A phenylalanine on a loop, with an aspartate beside it and a glutamate a little farther along, is the landmark of this site on the HicA toxin of a Paenibacillus toxin-antitoxin system. The binder is an antibody Fv, numbered sequentially along its heavy and light chains. All structures and effects described here come from computation, and none has been measured in an experiment.

Target sequence: MSKQMSEHEAFELEKLDIERLVEQGYRICSVREHLEGAHVTWAHPDFPGENVEQHVGTASGRKWFSHILIRQLQEQRSA

Starting design: VH: QVQLVQSGAEVKKPGSSVKVSCKVSGGTFGDYTINWVRQAPGQGLEWMGRISAKKGKTNYAQKFQGRVTITADESTSTAYMELSSLRSEDTAVYYCARSVKGFSLDIWGQGTMVTVSS VL: DIQMTQSPSSLSASVGDRVTITCQASQDIRTFLNWYQHKPGKAPNLLISDATTLQTGVPSRFSGSGSGTHFTFTISSLQPEDIATYYCQHSLDIRSSTFGQGTKLEIK

Predicted structure:
Amino acid sequence: MSKQMSEHEAFELEKLDIERLVEQGYRICSVREHLEGAHVTWAHPDFPGENVEQHVGTASGRKWFSHILIRQLQEQRSA
Amino acid sequence: QVQLVQSGAEVKKPGSSVKVSCKVSGGTFGDYTINWVRQAPGQGLEWMGRISAKKGKTNYAQKFQGRVTITADESTSTAYMELSSLRSEDTAVYYCARSVKGFSLDIWGQGTMVTVSS
Amino acid sequence: DIQMTQSPSSLSASVGDRVTITCQASQDIRTFLNWYQHKPGKAPNLLISDATTLQTGVPSRFSGSGSGTHFTFTISSLQPEDIATYYCQHSLDIRSSTFGQGTKLEIK
Repeated sequence: MSKQMSEHEAFELEKLDIERLVEQGYRICSVREHLEGAHVTWAHPDFPGENVEQHVGTASGRKWFSHILIRQLQEQRSA
Repeated sequence: QVQLVQSGAEVKKPGSSVKVSCKVSGGTFGDYTINWVRQAPGQGLEWMGRISAKKGKTNYAQKFQGRVTITADESTSTAYMELSSLRSEDTAVYYCARSVKGFSLDIWGQGTMVTVSS
Repeated sequence: DIQMTQSPSSLSASVGDRVTITCQASQDIRTFLNWYQHKPGKAPNLLISDATTLQTGVPSRFSGSGSGTHFTFTISSLQPEDIATYYCQHSLDIRSSTFGQGTKLEIK
């Protein structure tokens, strides 16, 4: 059994970080996935070049940013 | 290869304004955020504000809100910081700096000494 | 607003010593913290970004660690050219940024 508290703590920190980036207006511009997690690049439309890199290692964290990405793509397709 | 070159030293009277320029050579000016940081004699570094060179979006430190105006001119690749209602405690070296990747300040201008005295 | 508090305010150490400077944030800033070296008469110099990422050309004796509210900057073996004031800076909030008050390092 892995340590439930440390995995949950890791997810909560990842979720908080994602929510802060979204609140400040960042958008996901790329994702690079590998076996140990994902590298997510966030860009801000008002501040070009101020990209933020985030490593998301938990399964729940990856599900969380995927939710955000789907919402972003749906926004781009709305007419 | 990116360089930030600032305008020269200024001596100002209390109540007046100062406008410092920061010309960027090299790179692509529109991709940069230009920040302004000052240091008064014997004091630490103090962030004043920033501007997105392309978008013109600004953020100002609360302490300077209402007194500072930061602008950018893409055609000349130059950012400006204007500080109004000057006081003697505004005597400082003023730096411009480029930020990238989460607002880390990786390239700095040489600094501009502004002295406010009666 | 996020406050950054550095410790110590000044310190004196010998060449070859391990030097440790800390920075505490008033709220959780994850890893959005930078370290700068500032020598008199020169512009500040970025040493470490994102809490741990050493900038190109910066000697490997410099390192950073930490996340959340407590951060550490270390010089593993102090050199004479490391005389400077060191600053941390948070970069979490796009609307504002704050420097620590600085740590003046002298060699003795």

At the start, the heavy chain gathers around the target loop that carries Asp46, Phe47 and Glu50. The light chain meets a target helix bearing Asp17, Arg20, Glu23 and Gln24, and light Ile94 reaches across to the loop. Each step alters the parent sequence, meaning the best design so far.

## Step 1: Three aromatic exchanges

What does heavy Val100Phe + heavy Phe103Tyr + light Phe32Asn do? It comes out about level in the prediction, so the parent sequence stays.

Heavy Phe103 rests against target Phe47 and Glu50, with a backbone hydrogen bond to the latter. Tyrosine instead packs against target Tyr26 and Glu50 and hydrogen bonds to Tyr26. Light Asn32 gives up the packing on target Val52, and heavy Phe100 finds no lasting partner where valine had only a glancing touch. Gains and losses may cancel.

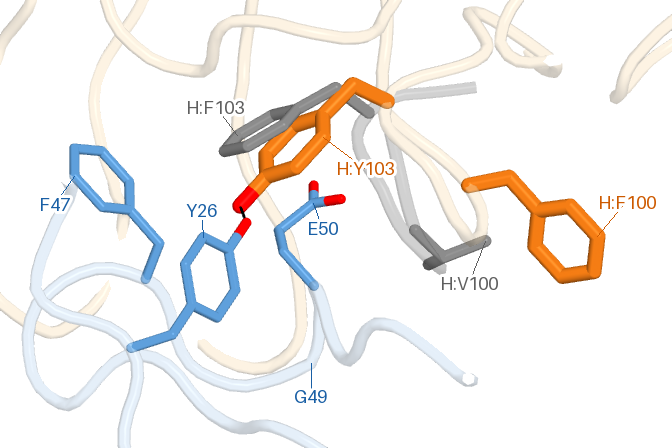
Heavy Phe103Tyr and Val100Phe near target Tyr26, Phe47, Gly49 and Glu50, with old side chains gray, new ones orange and target residues blue. Dashes in these pictures mark polar contacts in a single prediction; the text goes by what most predictions agree on, which may be fewer bonds.

## Step 2: Longer side chains for two serines

How does heavy Ser52Met + heavy Ser99Lys fare? The pair is expected to reduce affinity greatly and is dropped.

Heavy Ser52 hydrogen bonds to the backbone of target Asp46 and lies against Phe47, while heavy Ser99 hydrogen bonds to target Glu50. The variant cannot be placed reliably, so its contacts are unknown. Lysine could complement the glutamate's charge, but either long side chain may crowd a space that suits serine.

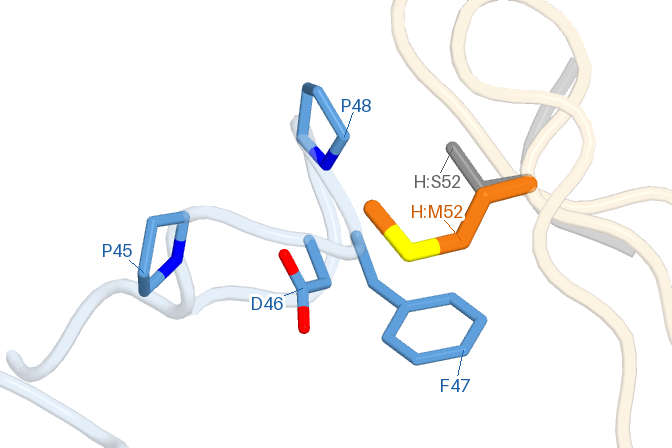
Heavy Ser52Met laid onto the parent's pose, beside target Pro45, Asp46, Phe47 and Pro48.

## Step 3: Two asparagines and a serine

What follows from heavy Phe103Asn + light Thr31Ser + light Asp93Asn? The design falls far behind in the prediction and is set aside.

No dependable complex emerges. In the parent, light Thr31 has no steady contact and light Asp93 only grazes target Gln24. Suspicion therefore falls on removing the heavy Phe103 ring from target Phe47 and Glu50, although that change is not tested alone.

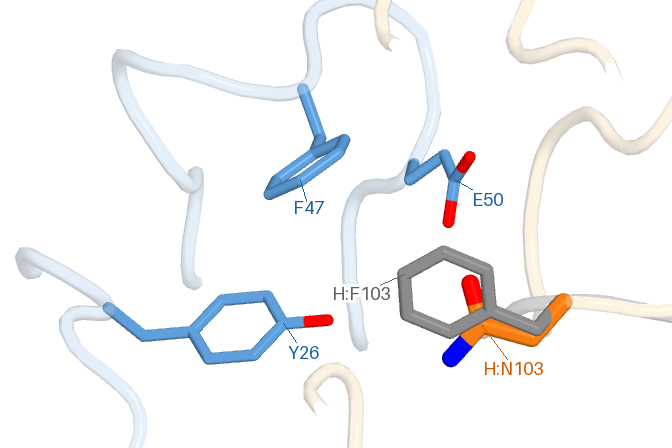
Heavy Phe103Asn with target Tyr26, Phe47 and Glu50.

## Step 4: Glycine and proline

Where does heavy Ser99Gly + light Ile94Pro leave the design? Far behind in the prediction, so neither change is kept.

Glycine lacks the hydroxyl that heavy Ser99 offers target Glu50. Light Ile94 nestles among target Gln24, Tyr26, His44 and Phe47, and its backbone hydrogen bonds to Gln24. Proline has less reach and no backbone NH, so it could disturb both roles, though the variant's position is too uncertain to show this.

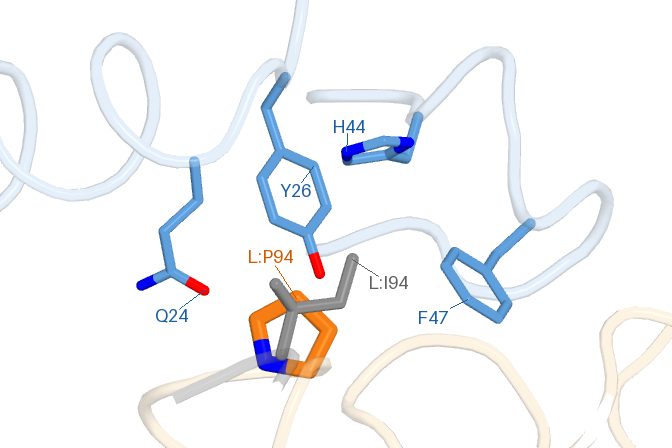
Light Ile94Pro laid onto the parent's pose, among target Gln24, Tyr26, His44 and Phe47.

## Step 5: Nonpolar exchanges in both CDR3 loops

What is the effect of heavy Phe103Pro + light Ile94Leu? Affinity is expected to be much reduced, and the parent sequence stands.

Both original residues touch target Phe47, and the variant has no trustworthy pose. Proline removes an aromatic ring and constrains a backbone that bonds to target Glu50. Leucine keeps the size of isoleucine but branches differently. Either change of shape might spoil the fit.

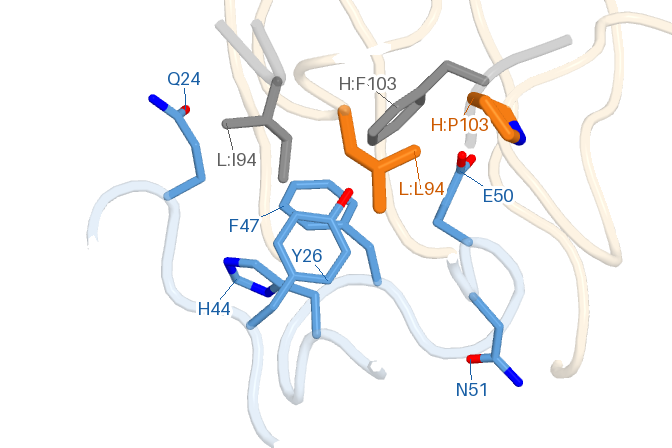
Light Ile94Leu and heavy Phe103Pro with target Gln24, Tyr26, His44, Phe47 and Glu50.

## Step 6: Valine and threonine

How does heavy Thr33Val + heavy Asn59Thr compare? It comes out behind in the prediction and is not carried forward.

Heavy Thr33 packs against target Phe47 and Glu50 and hydrogen bonds to the glutamate, whereas heavy Asn59 merely brushes Phe47. Valine resembles threonine in shape but has a methyl in place of the hydroxyl. A lost hydrogen bond is thus a plausible cause, with no reliable structure to confirm it.

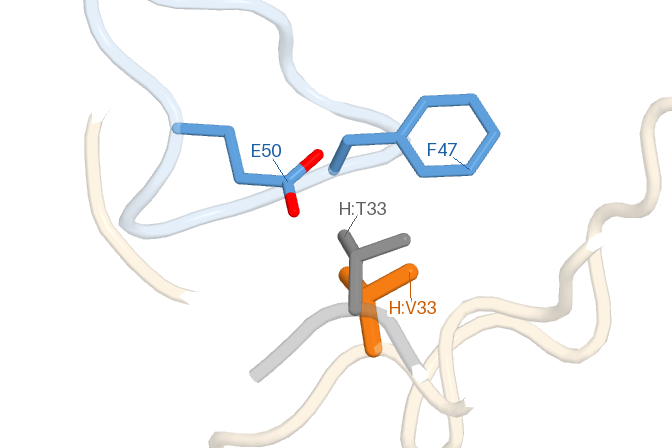
Heavy Thr33Val beside target Phe47 and Glu50.

## Step 7: Around target Phe47

What happens with heavy Thr33Val + heavy Arg50Tyr + light Ile94Glu? Together they are expected to reduce affinity sharply, and all are discarded.

Each original residue lies against target Phe47, and the variant finds no convincing placement. The heavy Thr33 hydroxyl is missing again, and a rigid ring replaces the flexible heavy Arg50. Light Glu94 would also put a charge among aromatic side chains near an acidic loop, which is probably costly.

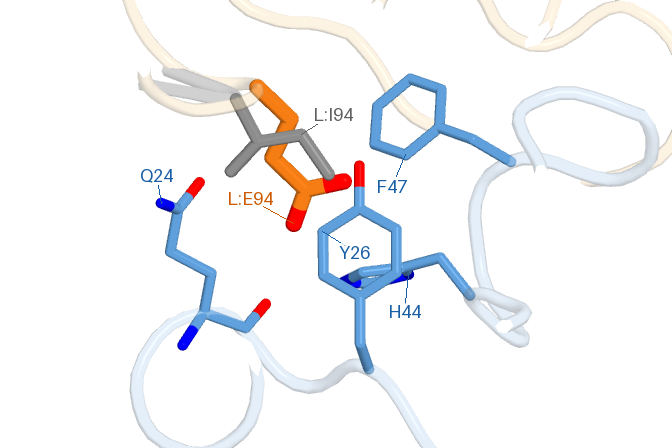
Light Ile94Glu laid onto the parent's pose, with target Gln24, Tyr26, His44 and Phe47.

## Step 8: Two tyrosines and an arginine

How does the site receive heavy Gly30Tyr + heavy Thr33Arg + heavy Lys57Tyr? The prediction puts this variant far behind, leaving the parent sequence in place.

Heavy Gly30 skims target Pro48, and heavy Lys57 lies along target Asp46 and Phe47. The new contacts cannot be read with confidence. Arginine might attract target Glu50, but it may be too large for the place of heavy Thr33, and the tyrosines add bulky rings near the same loop.

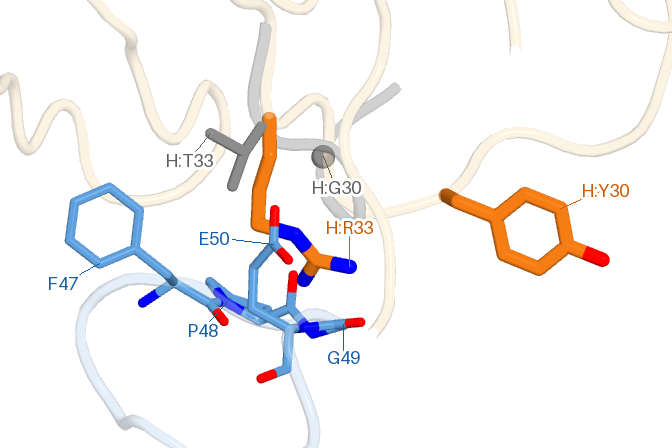
Heavy Thr33Arg and Gly30Tyr laid onto the parent's pose, near target Phe47, Pro48, Gly49 and Glu50.

## Step 9: Serine, threonine and leucine

What comes of heavy Thr33Ser + heavy Ser52Thr + light Asp93Leu? A large reduction in affinity is expected, so the changes are dropped.

Both heavy positions keep a hydroxyl, yet the binding geometry is unresolved. Removing one methyl and adding another beside target Phe47 may upset close packing. Light Leu93, replacing a charged residue at the rim near target Gln24, could also contribute.

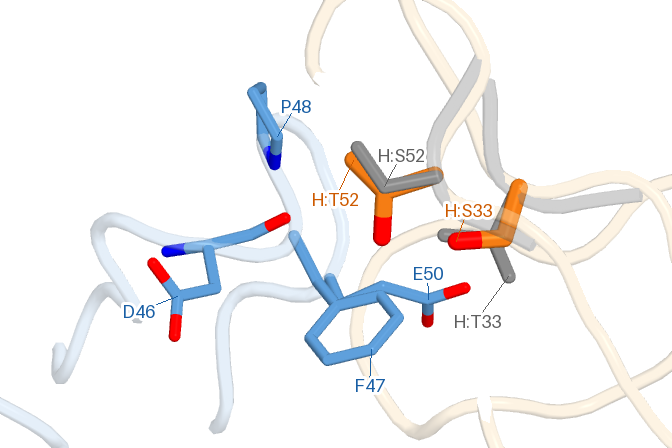
Heavy Ser52Thr and Thr33Ser laid onto the parent's pose, with target Asp46, Phe47, Pro48 and Glu50.

## Step 10: An amide in CDR-H3

What does heavy Val100Asn do alone? It is expected to enhance affinity and joins the parent sequence.

Asparagine, like valine, only grazes target Gly49 and Glu50, so direct contacts do not explain the gain. A polar side chain may suit this peripheral position, or asparagine may favor the loop's bound shape.

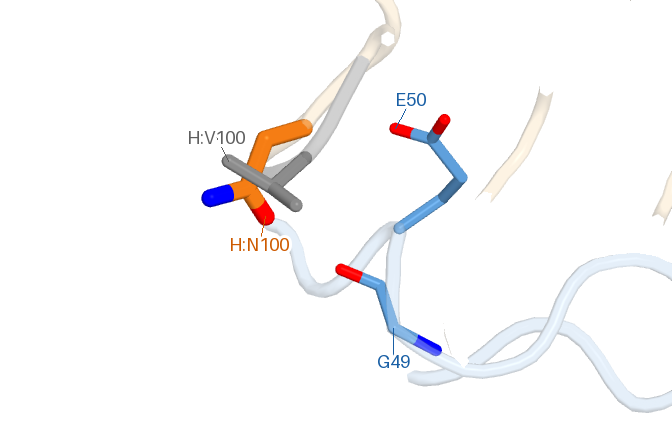
Heavy Val100Asn beside target Gly49 and Glu50.

## Step 11: Isoleucine in CDR-H2

How does heavy Lys55Ile fare on this parent? It lands far behind in the prediction and is not kept.

The lysine lies against target Asp46, and in the starting design against Pro48 too. The variant yields no credible pose. Losing a positive charge near the acidic loop may matter in this particular sequence, but the contacts do not establish a cause.

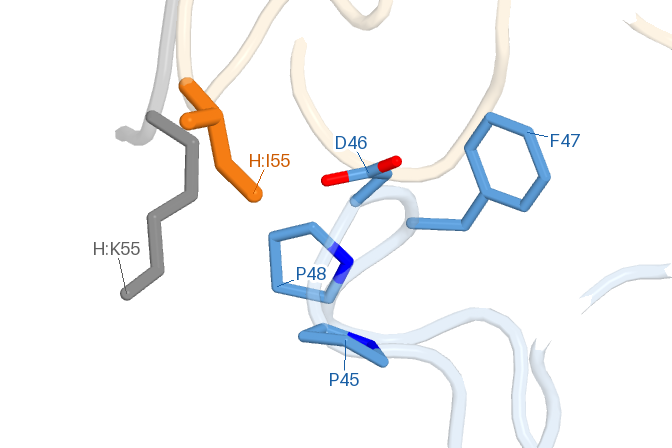
Heavy Lys55Ile with target Pro45, Asp46, Phe47 and Pro48.

## Step 12: Phenylalanine in CDR-H2

And what of heavy Lys55Phe? This too is expected to reduce affinity greatly, and lysine stays.

A ring could in principle stack on a target proline, but no reliable complex shows it doing so. In this parent, neither hydrophobic replacement stands in for the lysine beside target Asp46.

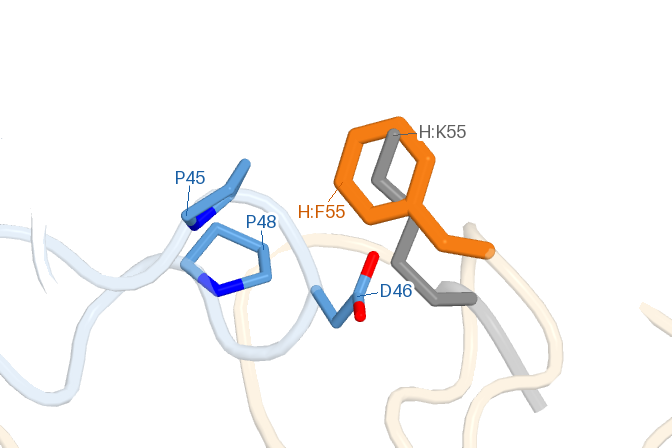
Heavy Lys55Phe with target Pro45, Asp46 and Pro48.

## Step 13: Proline, valine and glutamate

Where does heavy Gly102Pro + light Leu92Val + light Asp93Glu lead? The trio comes out ahead in the prediction, and all three enter the parent sequence.

Heavy Gly102 makes backbone hydrogen bonds with target Glu50 and Asn51, which proline trades for packing against Glu50 and Val52. Light Val92 keeps leucine's contact with target Arg20 and has a backbone hydrogen bond to Gln24, which light Glu93, like the aspartate, only brushes. Proline may also steady the loop, though no single change can take the credit.

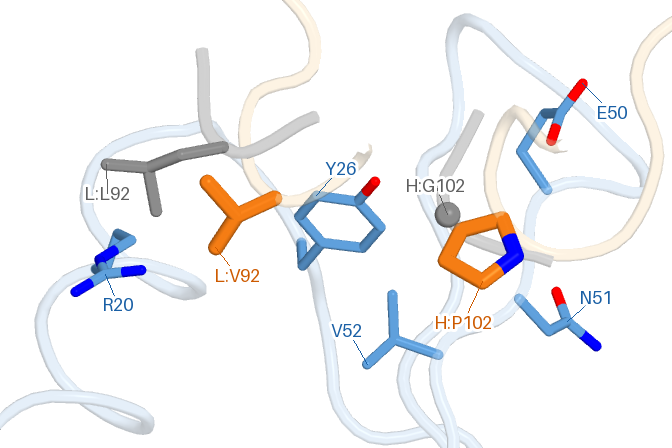
Heavy Gly102Pro and light Leu92Val with target Arg20, Tyr26, Glu50, Asn51 and Val52.

## Step 14: Methionine, histidine and valine

What results from heavy Asn59Met + light Arg30His + light Ile94Val? The set is expected to reduce affinity and is left out.

Heavy Met59 now packs against target Phe47, and heavy Arg50 gains a salt bridge to target Glu50. Light Val94 keeps isoleucine's contacts and adds packing on target Gln24 and Tyr26. However, light His30 offers target Asp17 a hydrogen bond in place of a salt bridge, and heavy Phe103 loses its hold on target Phe47 and Glu50. These losses seem to outweigh the gains.

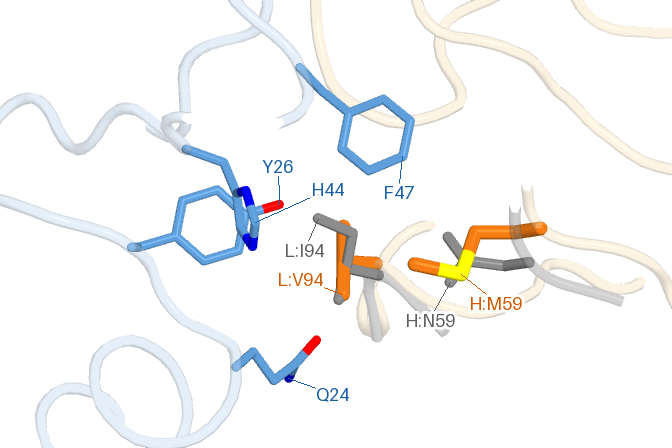
Light Ile94Val and heavy Asn59Met with target Gln24, Tyr26, His44 and Phe47.

## Step 15: Isoleucine with arginine

How does heavy Lys55Ile + light Phe32Arg turn out? It comes out far ahead in the prediction, and both changes are kept.

Heavy Ile55 packs against target Asp46 and Pro48, where this parent's lysine meets only Asp46. Light Arg32 exchanges packing on target Val52 for a salt bridge with Asp17, despite the like charge of target Arg20 nearby. Light Arg30 loses its own bridge to that aspartate, while light Asp28 gains contact with target Leu13.

Heavy Lys55Ile alone falls far behind in step 11. The reversal could reflect light Arg32, the changes from step 13, or both.

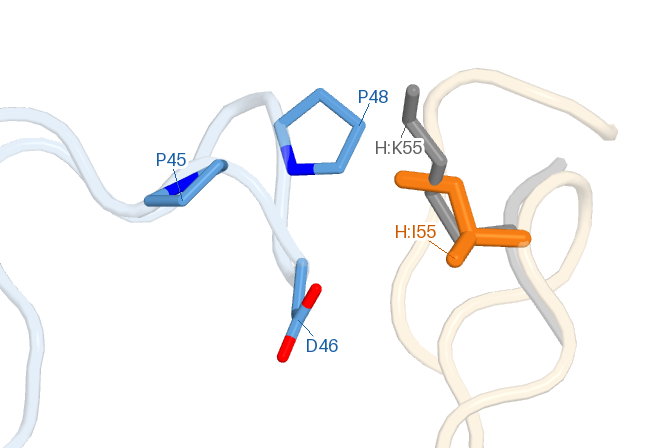
Heavy Lys55Ile beside target Pro45, Asp46 and Pro48.

## What this target wants

The best design overall comes from step 15 and is far ahead of the start in the prediction, with a confidently modelled interface. It carries heavy Lys55Ile + Val100Asn + Gly102Pro and light Phe32Arg + Leu92Val + Asp93Glu.

Final design: VH: QVQLVQSGAEVKKPGSSVKVSCKVSGGTFGDYTINWVRQAPGQGLEWMGRISAKIGKTNYAQKFQGRVTITADESTSTAYMELSSLRSEDTAVYYCARSNKPFSLDIWGQGTMVTVSS VL: DIQMTQSPSSLSASVGDRVTITCQASQDIRTRLNWYQHKPGKAPNLLISDATTLQTGVPSRFSGSGSGTHFTFTISSLQPEDIATYYCQHSVEIRSSTFGQGTKLEIK

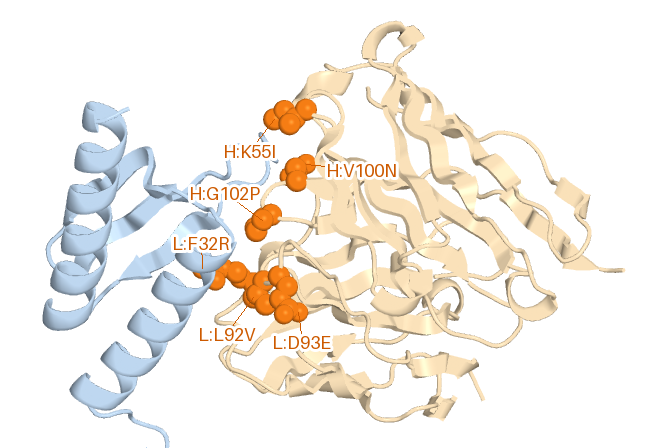
The whole final complex, with the target pale blue, the binder pale orange and side chains that differ from the start as orange spheres.

Around target Asp46, Phe47 and Glu50, the predictions favor small hydroxyl side chains: heavy Thr33, Ser52 and Ser99. Heavy Arg50, heavy Lys57 and the branched, nonpolar light Ile94 help enclose the target's phenylalanine. In the heavy CDR3, they favor asparagine at 100 and an aromatic ring at 103, with backbone hydrogen bonds to target Gly49 and Glu50. Heavy Pro102 is favored in company with light Val92 and Glu93.

Along the target helix, the preferred design sets light Arg32 against Asp17 and light Arg95 against Glu23, while the light backbone at 92 and 94 hydrogen bonds to target Gln24.

The predictions disfavor combinations that enlarge or remove the small hydroxyl side chains, strip the ring from heavy 103, or replace light Ile94, even with similar residues. Most of that evidence comes from grouped changes, so the individual costs are uncertain. A hydrophobic residue at heavy 55 is disfavored as a lone change, and isoleucine there is favored only alongside the other changes of the final design.